A nanobody against a peptidoglycan binding-like domain

A site rich in alanine, leucine and valine poses a problem of fit: its nonpolar side chains reward close contact but offer little to set a partner's orientation. Direction has to come from shape, exposed backbone and a few charged residues. Here such a site lay across the helices and loops of a peptidoglycan binding-like domain-containing protein from Alphaproteobacteria, and the binder was a nanobody.

Target sequence: MTRLTKPVGQAVQNQPGDARYVQFLLNEWRALRGMEALAVDGIVGPLTNAAIRAFQQAETGLVDGQVDRDGPSIKKLEALHIATIVAHVNPIDPYSIHSGLPPVLGTLTPERMADHYLDELRKAQG

Starting nanobody: EVQLVESGGGLVQPGGSLRLSCAASGFTINYSGIAWFRQAPGKEREGVSGILPFVDITYYADSVKGRFTISSDNAKNTVYLQMNSLRPEDTAVYYCARARAGKGNLLKESSYAYWGKGTLVTVSS

Structure prediction before any mutation:
């Protein structure tokens, strides 16, 4: 189950919290390509729509301009966030994906750890 | 101890192919950003290709798109660079690198903290 309540993108009724979540996740991808960050403002305008379509063209292959609740776009964006967190939490420690975590996180399975980080990110977007 | 060991370099004629390997130890490549850089004599080191294995996101410098393919094998903890249609201007020492946390562009040298010693590729008649 993804953290979106509704789809985000063109021709949908965008929920601001969902939109900010998608904008944040797109910015992690855009940074990898040297692109400027989107405003994380919950407003889905031409820039956010273009970013969704660019991501889809590059990474999923089906370009419909919509980030669906359980579709390939949101799944890949969330996976990228987890890969980013893992690298950030343990930047220097080899094999530390599970062993260098704060005590409370160190007792979680990899799946529950991913859920925890994604839940916290989604909460932060409102 | 984090180590990256490149191999597969050598002498090849224009139009030929080589496959470079980057064997990683001390960390698992699945959750790391890994890239190939190259440095020709007298030139700055430049990004060639990068990969995030966990999400299978790849990126290529314009000069190598369509000719080079980056891939990974998690079971062998190894990243590969398949180089086809080689040209004299591809002659360089090729380095494998692991990203630091909080990184930006996959092909910027500043995004990478751990480096191998390099492997020489010479493309010449």

Every structure was computed, and every statement about binding is a prediction from a modelled interface, not a measurement. A script chose the mutations and applied them to the parent sequence, meaning the best design so far. Numbering is sequential along each chain and follows no antibody scheme.

At the start, the binder's CDR2 lay against the target's helices, with Phe54, Val55 and Ile57 covering a patch around target Ala79, Leu80 and Ala83. Binder Tyr59 met target Arg33, and Tyr31 of CDR1 met target Val86. CDR3 reached both target Leu32 and the target loop around His88.

In trial 1, p.Gly104Arg/p.Leu106Met decreased predicted affinity. Binder Gly104 had only grazed target Ala31 and Leu32, while binder Leu106 had rested on Leu32 and shared a main-chain hydrogen bond with it. The mutant could not be placed reliably, so there were no new contacts to interpret.

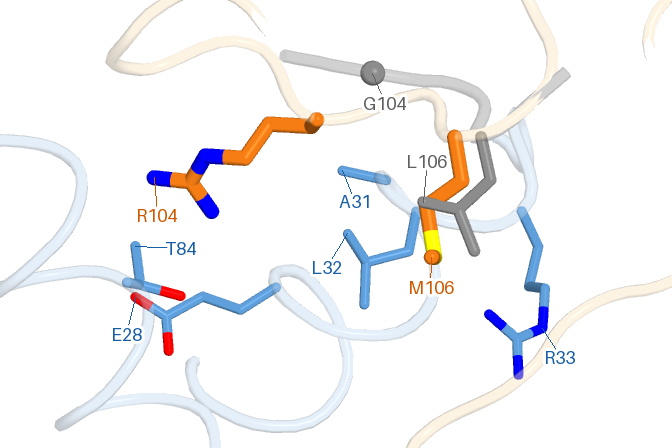
The p.Gly104Arg/p.Leu106Met mutations near target Ala31, Leu32 and Arg33, with old side chains gray, new ones orange and target residues blue. Here and below, any dashes link polar atoms that lie close in one sampled model; only those that persist from model to model count as bonds in the text.

Trial 2, p.Gly26Glu/p.Phe27Val/p.Thr58Arg/p.Leu106Gln, was predicted to be harmful. Of these binder residues, only Leu106 had made substantial target contact. A polar amide might suit target Leu32 poorly, but with four mutations and no trustworthy model of the complex, that remained a guess.

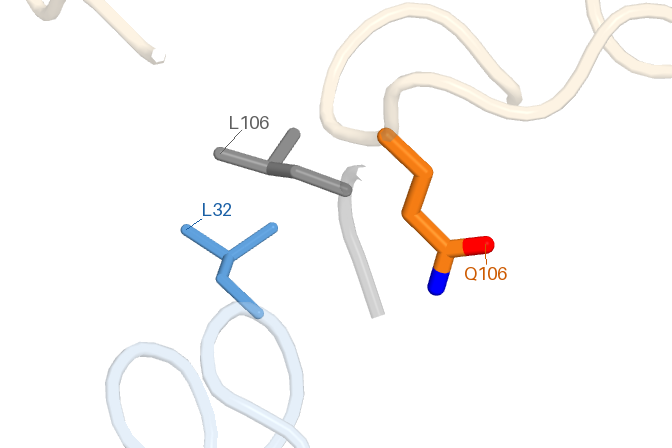
The p.Leu106Gln mutation beside target Leu32.

With p.Ile57Leu/p.Tyr114Leu in trial 3, predicted binding was weaker. Binder Ile57 had lain against target Glu59 and Leu80, and binder Tyr114 against target Ile92. Moving a branch point or removing a ring could have spoiled either fit, although the mutant's placement was too uncertain to tell.

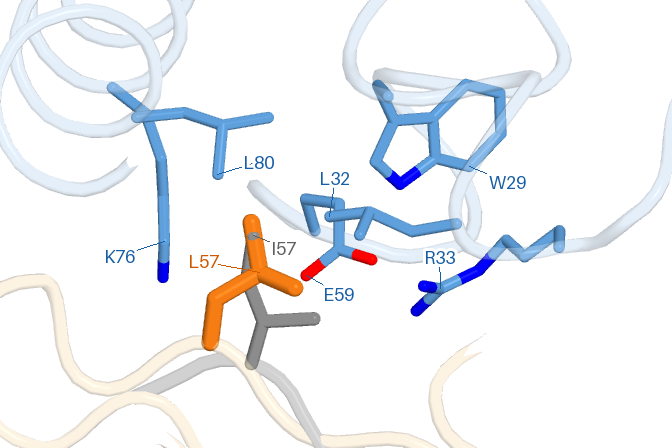
The p.Ile57Leu mutation among target Glu59, Lys76 and Leu80.

Trial 4 took p.Gly104Arg alone and gave a predicted loss. The glycine's light contact with target Ala31 and Leu32 gave way to no dependable binding mode. In this parent sequence, a long, charged side chain was apparently hard to accommodate.

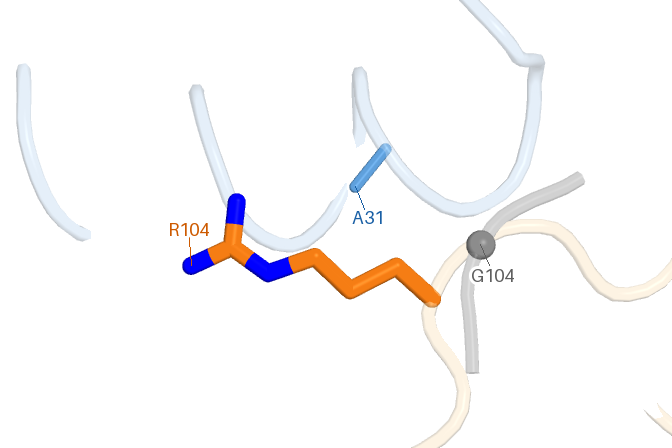
The p.Gly104Arg mutation beside target Ala31.

In trial 5, p.Asn105Gly lowered predicted affinity. Binder Asn105 had merely skimmed the target from Ala31 to Gly34, and the mutant had no convincing placement, so contacts explained little. Another glycine may have made CDR3 too flexible.

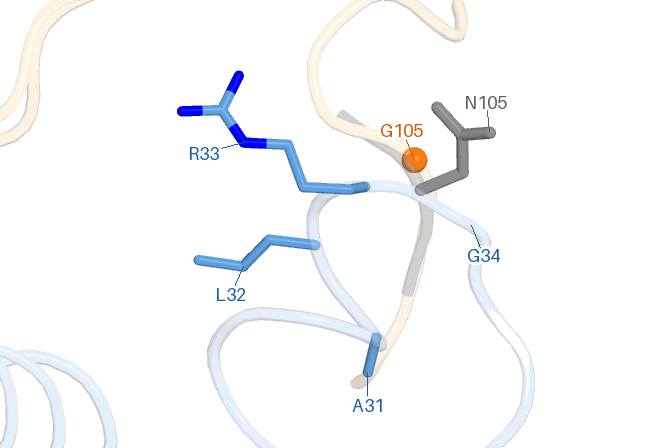
The p.Asn105Gly mutation alongside target Ala31 through Gly34.

Trial 6, p.Phe54Leu/p.Leu106Met, produced a large predicted gain and became the parent sequence. Binder Phe54 had spanned target Ala79, Ile82 and Ala83, whereas leucine kept only Ala83. Binder Met106 preserved both the packing and the main-chain hydrogen bond with target Leu32. These contacts did not account for the gain. Perhaps the smaller leucine sat more easily against the helix, or flexible methionine adapted better to Leu32, but neither mutation was tested alone.

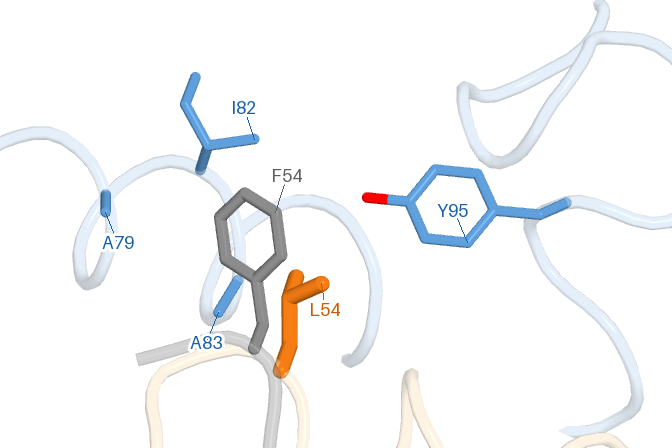
The p.Phe54Leu mutation with target Ala79, Ile82 and Ala83.

In trial 7, p.Arg98Asn/p.Gly104Ser made predicted binding much weaker. In the new parent sequence, binder Arg98 lay against target Pro91 and hydrogen-bonded to its backbone. Asparagine was probably too short to do the same, though the mutant could not be positioned with confidence and the serine may have contributed.

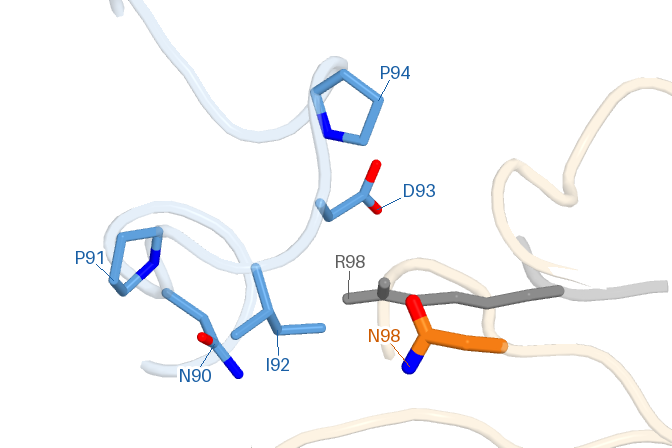
The p.Arg98Asn mutation beside target Asn90 through Pro94.

Trial 8 combined p.Tyr31Gln/p.Leu54Ile/p.Tyr59Ser/p.Asn105Asp, and predicted affinity decreased. Binder Tyr31 had covered target Val86, Tyr95 and Gly100, of which glutamine retained only Val86. Binder Ser59 hardly reached target Arg33, against which the tyrosine had rested. Binder Ile54 and Asp105 kept their predecessors' contacts, so removing two broad aromatic surfaces seemed the likeliest cause.

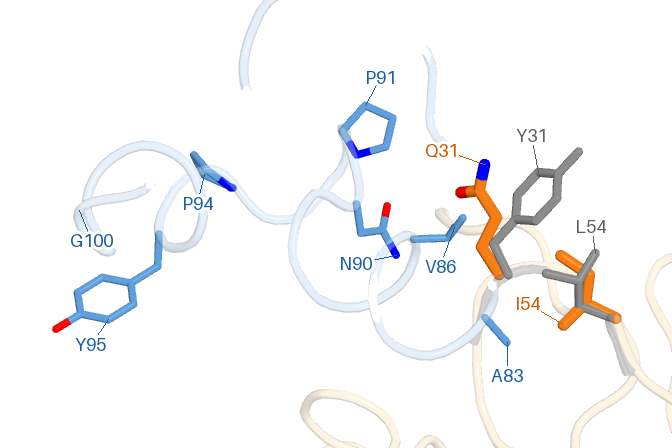
The p.Tyr31Gln/p.Leu54Ile mutations with target Ala83, Val86, Tyr95 and Gly100.

Trial 9 applied p.Gly104Arg to the current parent sequence, with a large predicted loss. As in trial 4, replacing the glycine near target Ala31 and Leu32 left no reliable complex. The binder's Leu54 and Met106 had evidently not been enough to accommodate arginine.

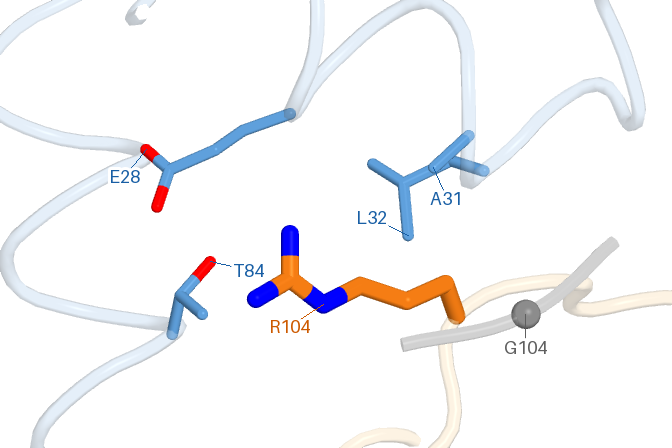
The p.Gly104Arg mutation with target Glu28, Ala31, Leu32 and Thr84.

In trial 10, p.Gly26Leu/p.Ile57His/p.Arg98Phe/p.Met106Leu was predicted to be very harmful. Binder Ile57 had fitted among target Glu59, Lys76 and Leu80, where a polar ring might sit badly. Phenylalanine's side chain could not replace the hydrogen bond from binder Arg98 to target Pro91, and one mutation from trial 6 was also reversed. Without a credible placement, these possibilities could not be separated.

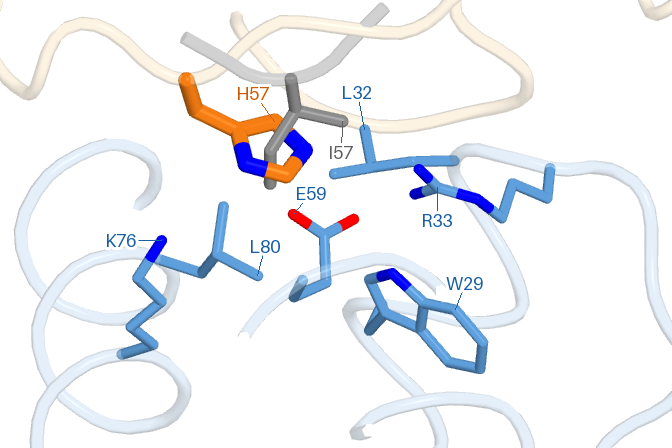
The p.Ile57His mutation among target Glu59, Lys76 and Leu80.

Trial 11, p.Gly26Ala/p.Leu54Lys/p.Tyr59Pro/p.Gly104Ile, weakened predicted binding. Several contacts appeared: binder Ile104 lay against target Leu32 and formed a main-chain hydrogen bond with it, and binder Tyr31 hydrogen-bonded to target Glu111. However, binder Pro59 nearly lost target Arg33, and binder Ile57 and Ala101 lost target Lys76 and His88, respectively. Binder Lys54 also brought a charge beside nonpolar target Ala83. Those costs, possibly with backbone strain from proline, seemed to outweigh the new bonds.

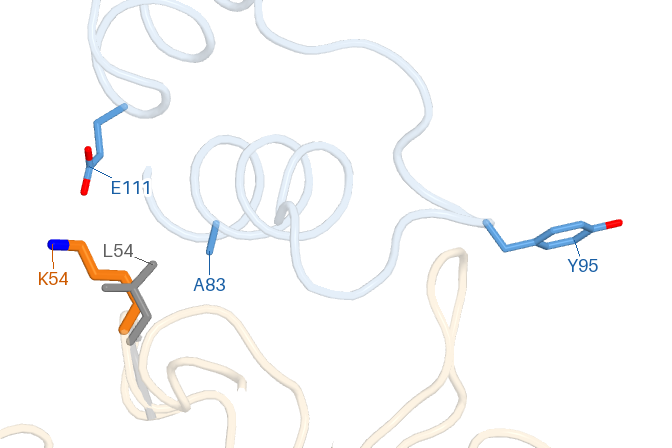
The p.Leu54Lys mutation with target Ala83, Tyr95 and Glu111.

In trial 12, p.Ala101Trp was predicted to be harmless but of no clear benefit, and it was not carried forward. Both alanine and tryptophan contacted target His88. The much larger ring found no new partner, suggesting that there was room here but little to gain by filling it.

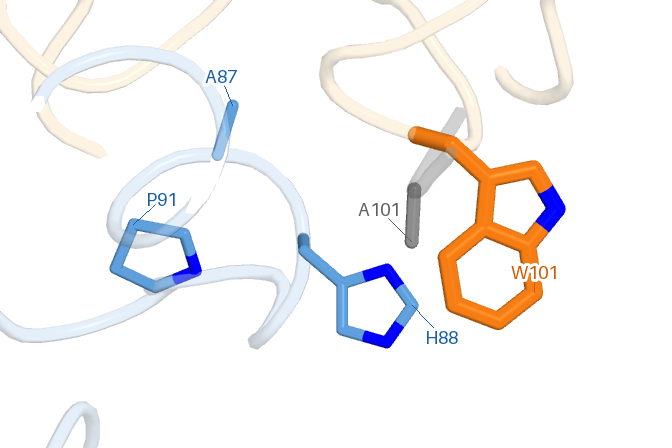
The p.Ala101Trp mutation near target Ala87, His88 and Pro91.

Trial 13 introduced p.Gly102Asn, for a predicted loss. The glycine had brushed target His88, whereas asparagine hydrogen-bonded to the backbone of target Ala83 and leaned on Ala87. Elsewhere, binder Tyr59 lost its contact with target Arg33. The local bond may have come at the expense of the wider fit.

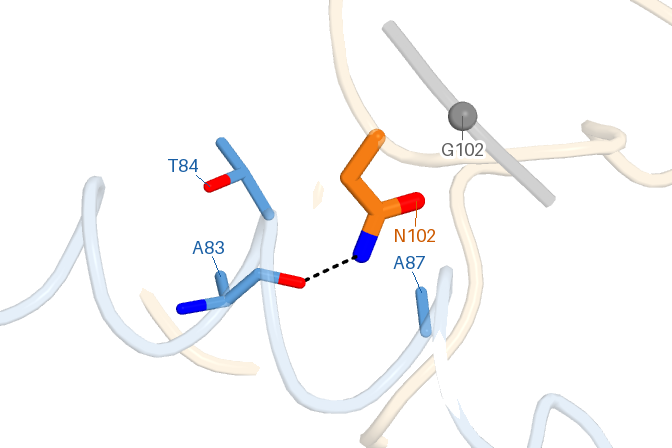
The p.Gly102Asn mutation near target Ala83, Thr84 and Ala87, with the old binder superimposed on the new pose.

With p.Gly33Ile in trial 14, predicted affinity increased, and the mutation entered the parent sequence. Binder Gly33 had made no consistent target contact, and isoleucine only just reached target Leu32. Binder Leu52 and Ala101 actually lost their respective contacts with target Leu32 and His88, so the contacts did not explain the result. A beta-branched residue may have stiffened CDR1 or supported the neighbouring loops.

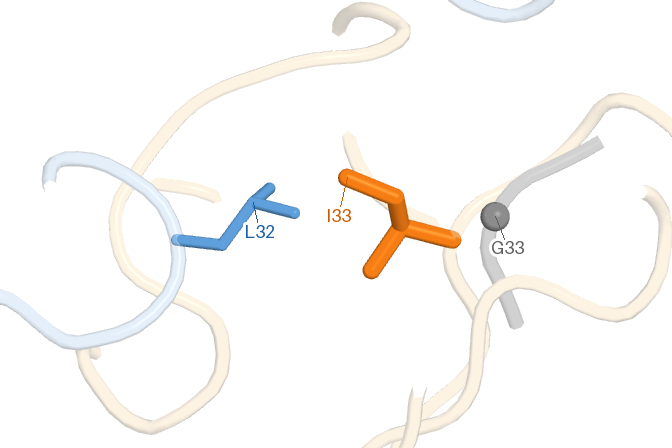
The p.Gly33Ile mutation beside target Leu32.

Trial 15, p.Ile29Val/p.Ser32Tyr/p.Lys103Gly/p.Gly104Arg, was predicted to be helpful and was kept. The nanobody shifted, and its Arg104 now lay against target Ala31, Val89 and Asn90, hydrogen-bonding to the Val89 backbone. Binder position 103 traded packing against target Thr84 for a glancing contact with Val89. Binder Tyr32 grazed target Ala87, while binder position 29 still had no regular partner. Elsewhere, binder Val55 gained target Ala83, and binder Asn105 lost its main-chain bond to target Ala31. Arginine alone had twice been predicted to be harmful here, so its surroundings probably mattered. The adjacent glycine may have let CDR3 redirect it, although the CDR1 mutations, including the inherited Ile33, could also have contributed.

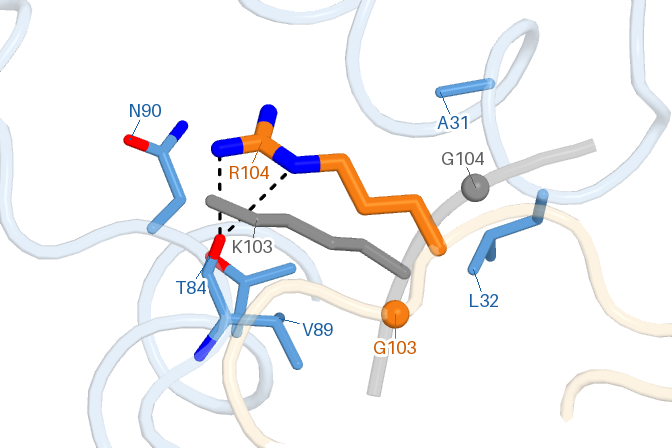
The p.Lys103Gly/p.Gly104Arg mutations with target Ala31, Thr84, Val89 and Asn90.

That design was the best of the run. It carried p.Ile29Val/p.Ser32Tyr/p.Gly33Ile/p.Phe54Leu/p.Lys103Gly/p.Gly104Arg/p.Leu106Met, with a confidently modelled interface and much stronger predicted binding than the start.

Final nanobody: EVQLVESGGGLVQPGGSLRLSCAASGFTVNYYIIAWFRQAPGKEREGVSGILPLVDITYYADSVKGRFTISSDNAKNTVYLQMNSLRPEDTAVYYCARARAGGRNMLKESSYAYWGKGTLVTVSS

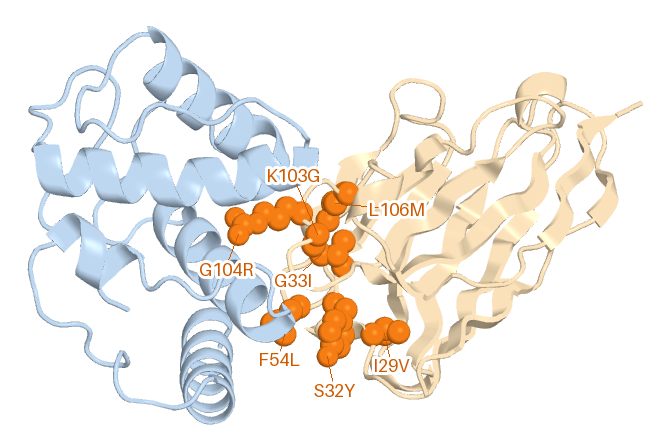
The whole final complex, with the target pale blue, the binder pale orange and side chains that differ from the start as orange spheres.

The predictions favored an aliphatic CDR2 face against the target's helices. Binder Leu52, Leu54 and Val55 gathered around target Ala83, the Val55 backbone hydrogen-bonded to target Lys76, and binder Ile57 fitted among target Glu59, Lys76 and Leu80. Tyrosines at binder positions 31 and 59 covered target Val86 and Arg33, and all three modelled complexes that loosened the Arg33 contact had weaker predicted binding.

In CDR3, the predictions favored hydrogen bonds to the target's backbone: binder Gly102 with target His88, binder Met106 with target Leu32, and binder Arg104 with target Val89. That arginine was favored only alongside Gly103 and the altered CDR1, where Ile33 was the one mutation predicted to help on its own. They argued against arginine at binder position 104 in isolation, asparagine at 102 and glycine at 105. Less directly, because the mutations came in groups, they also argued against shrinking the two tyrosines, replacing binder Ile57 or Arg98, and putting polar or charged side chains at binder positions 54 and 106.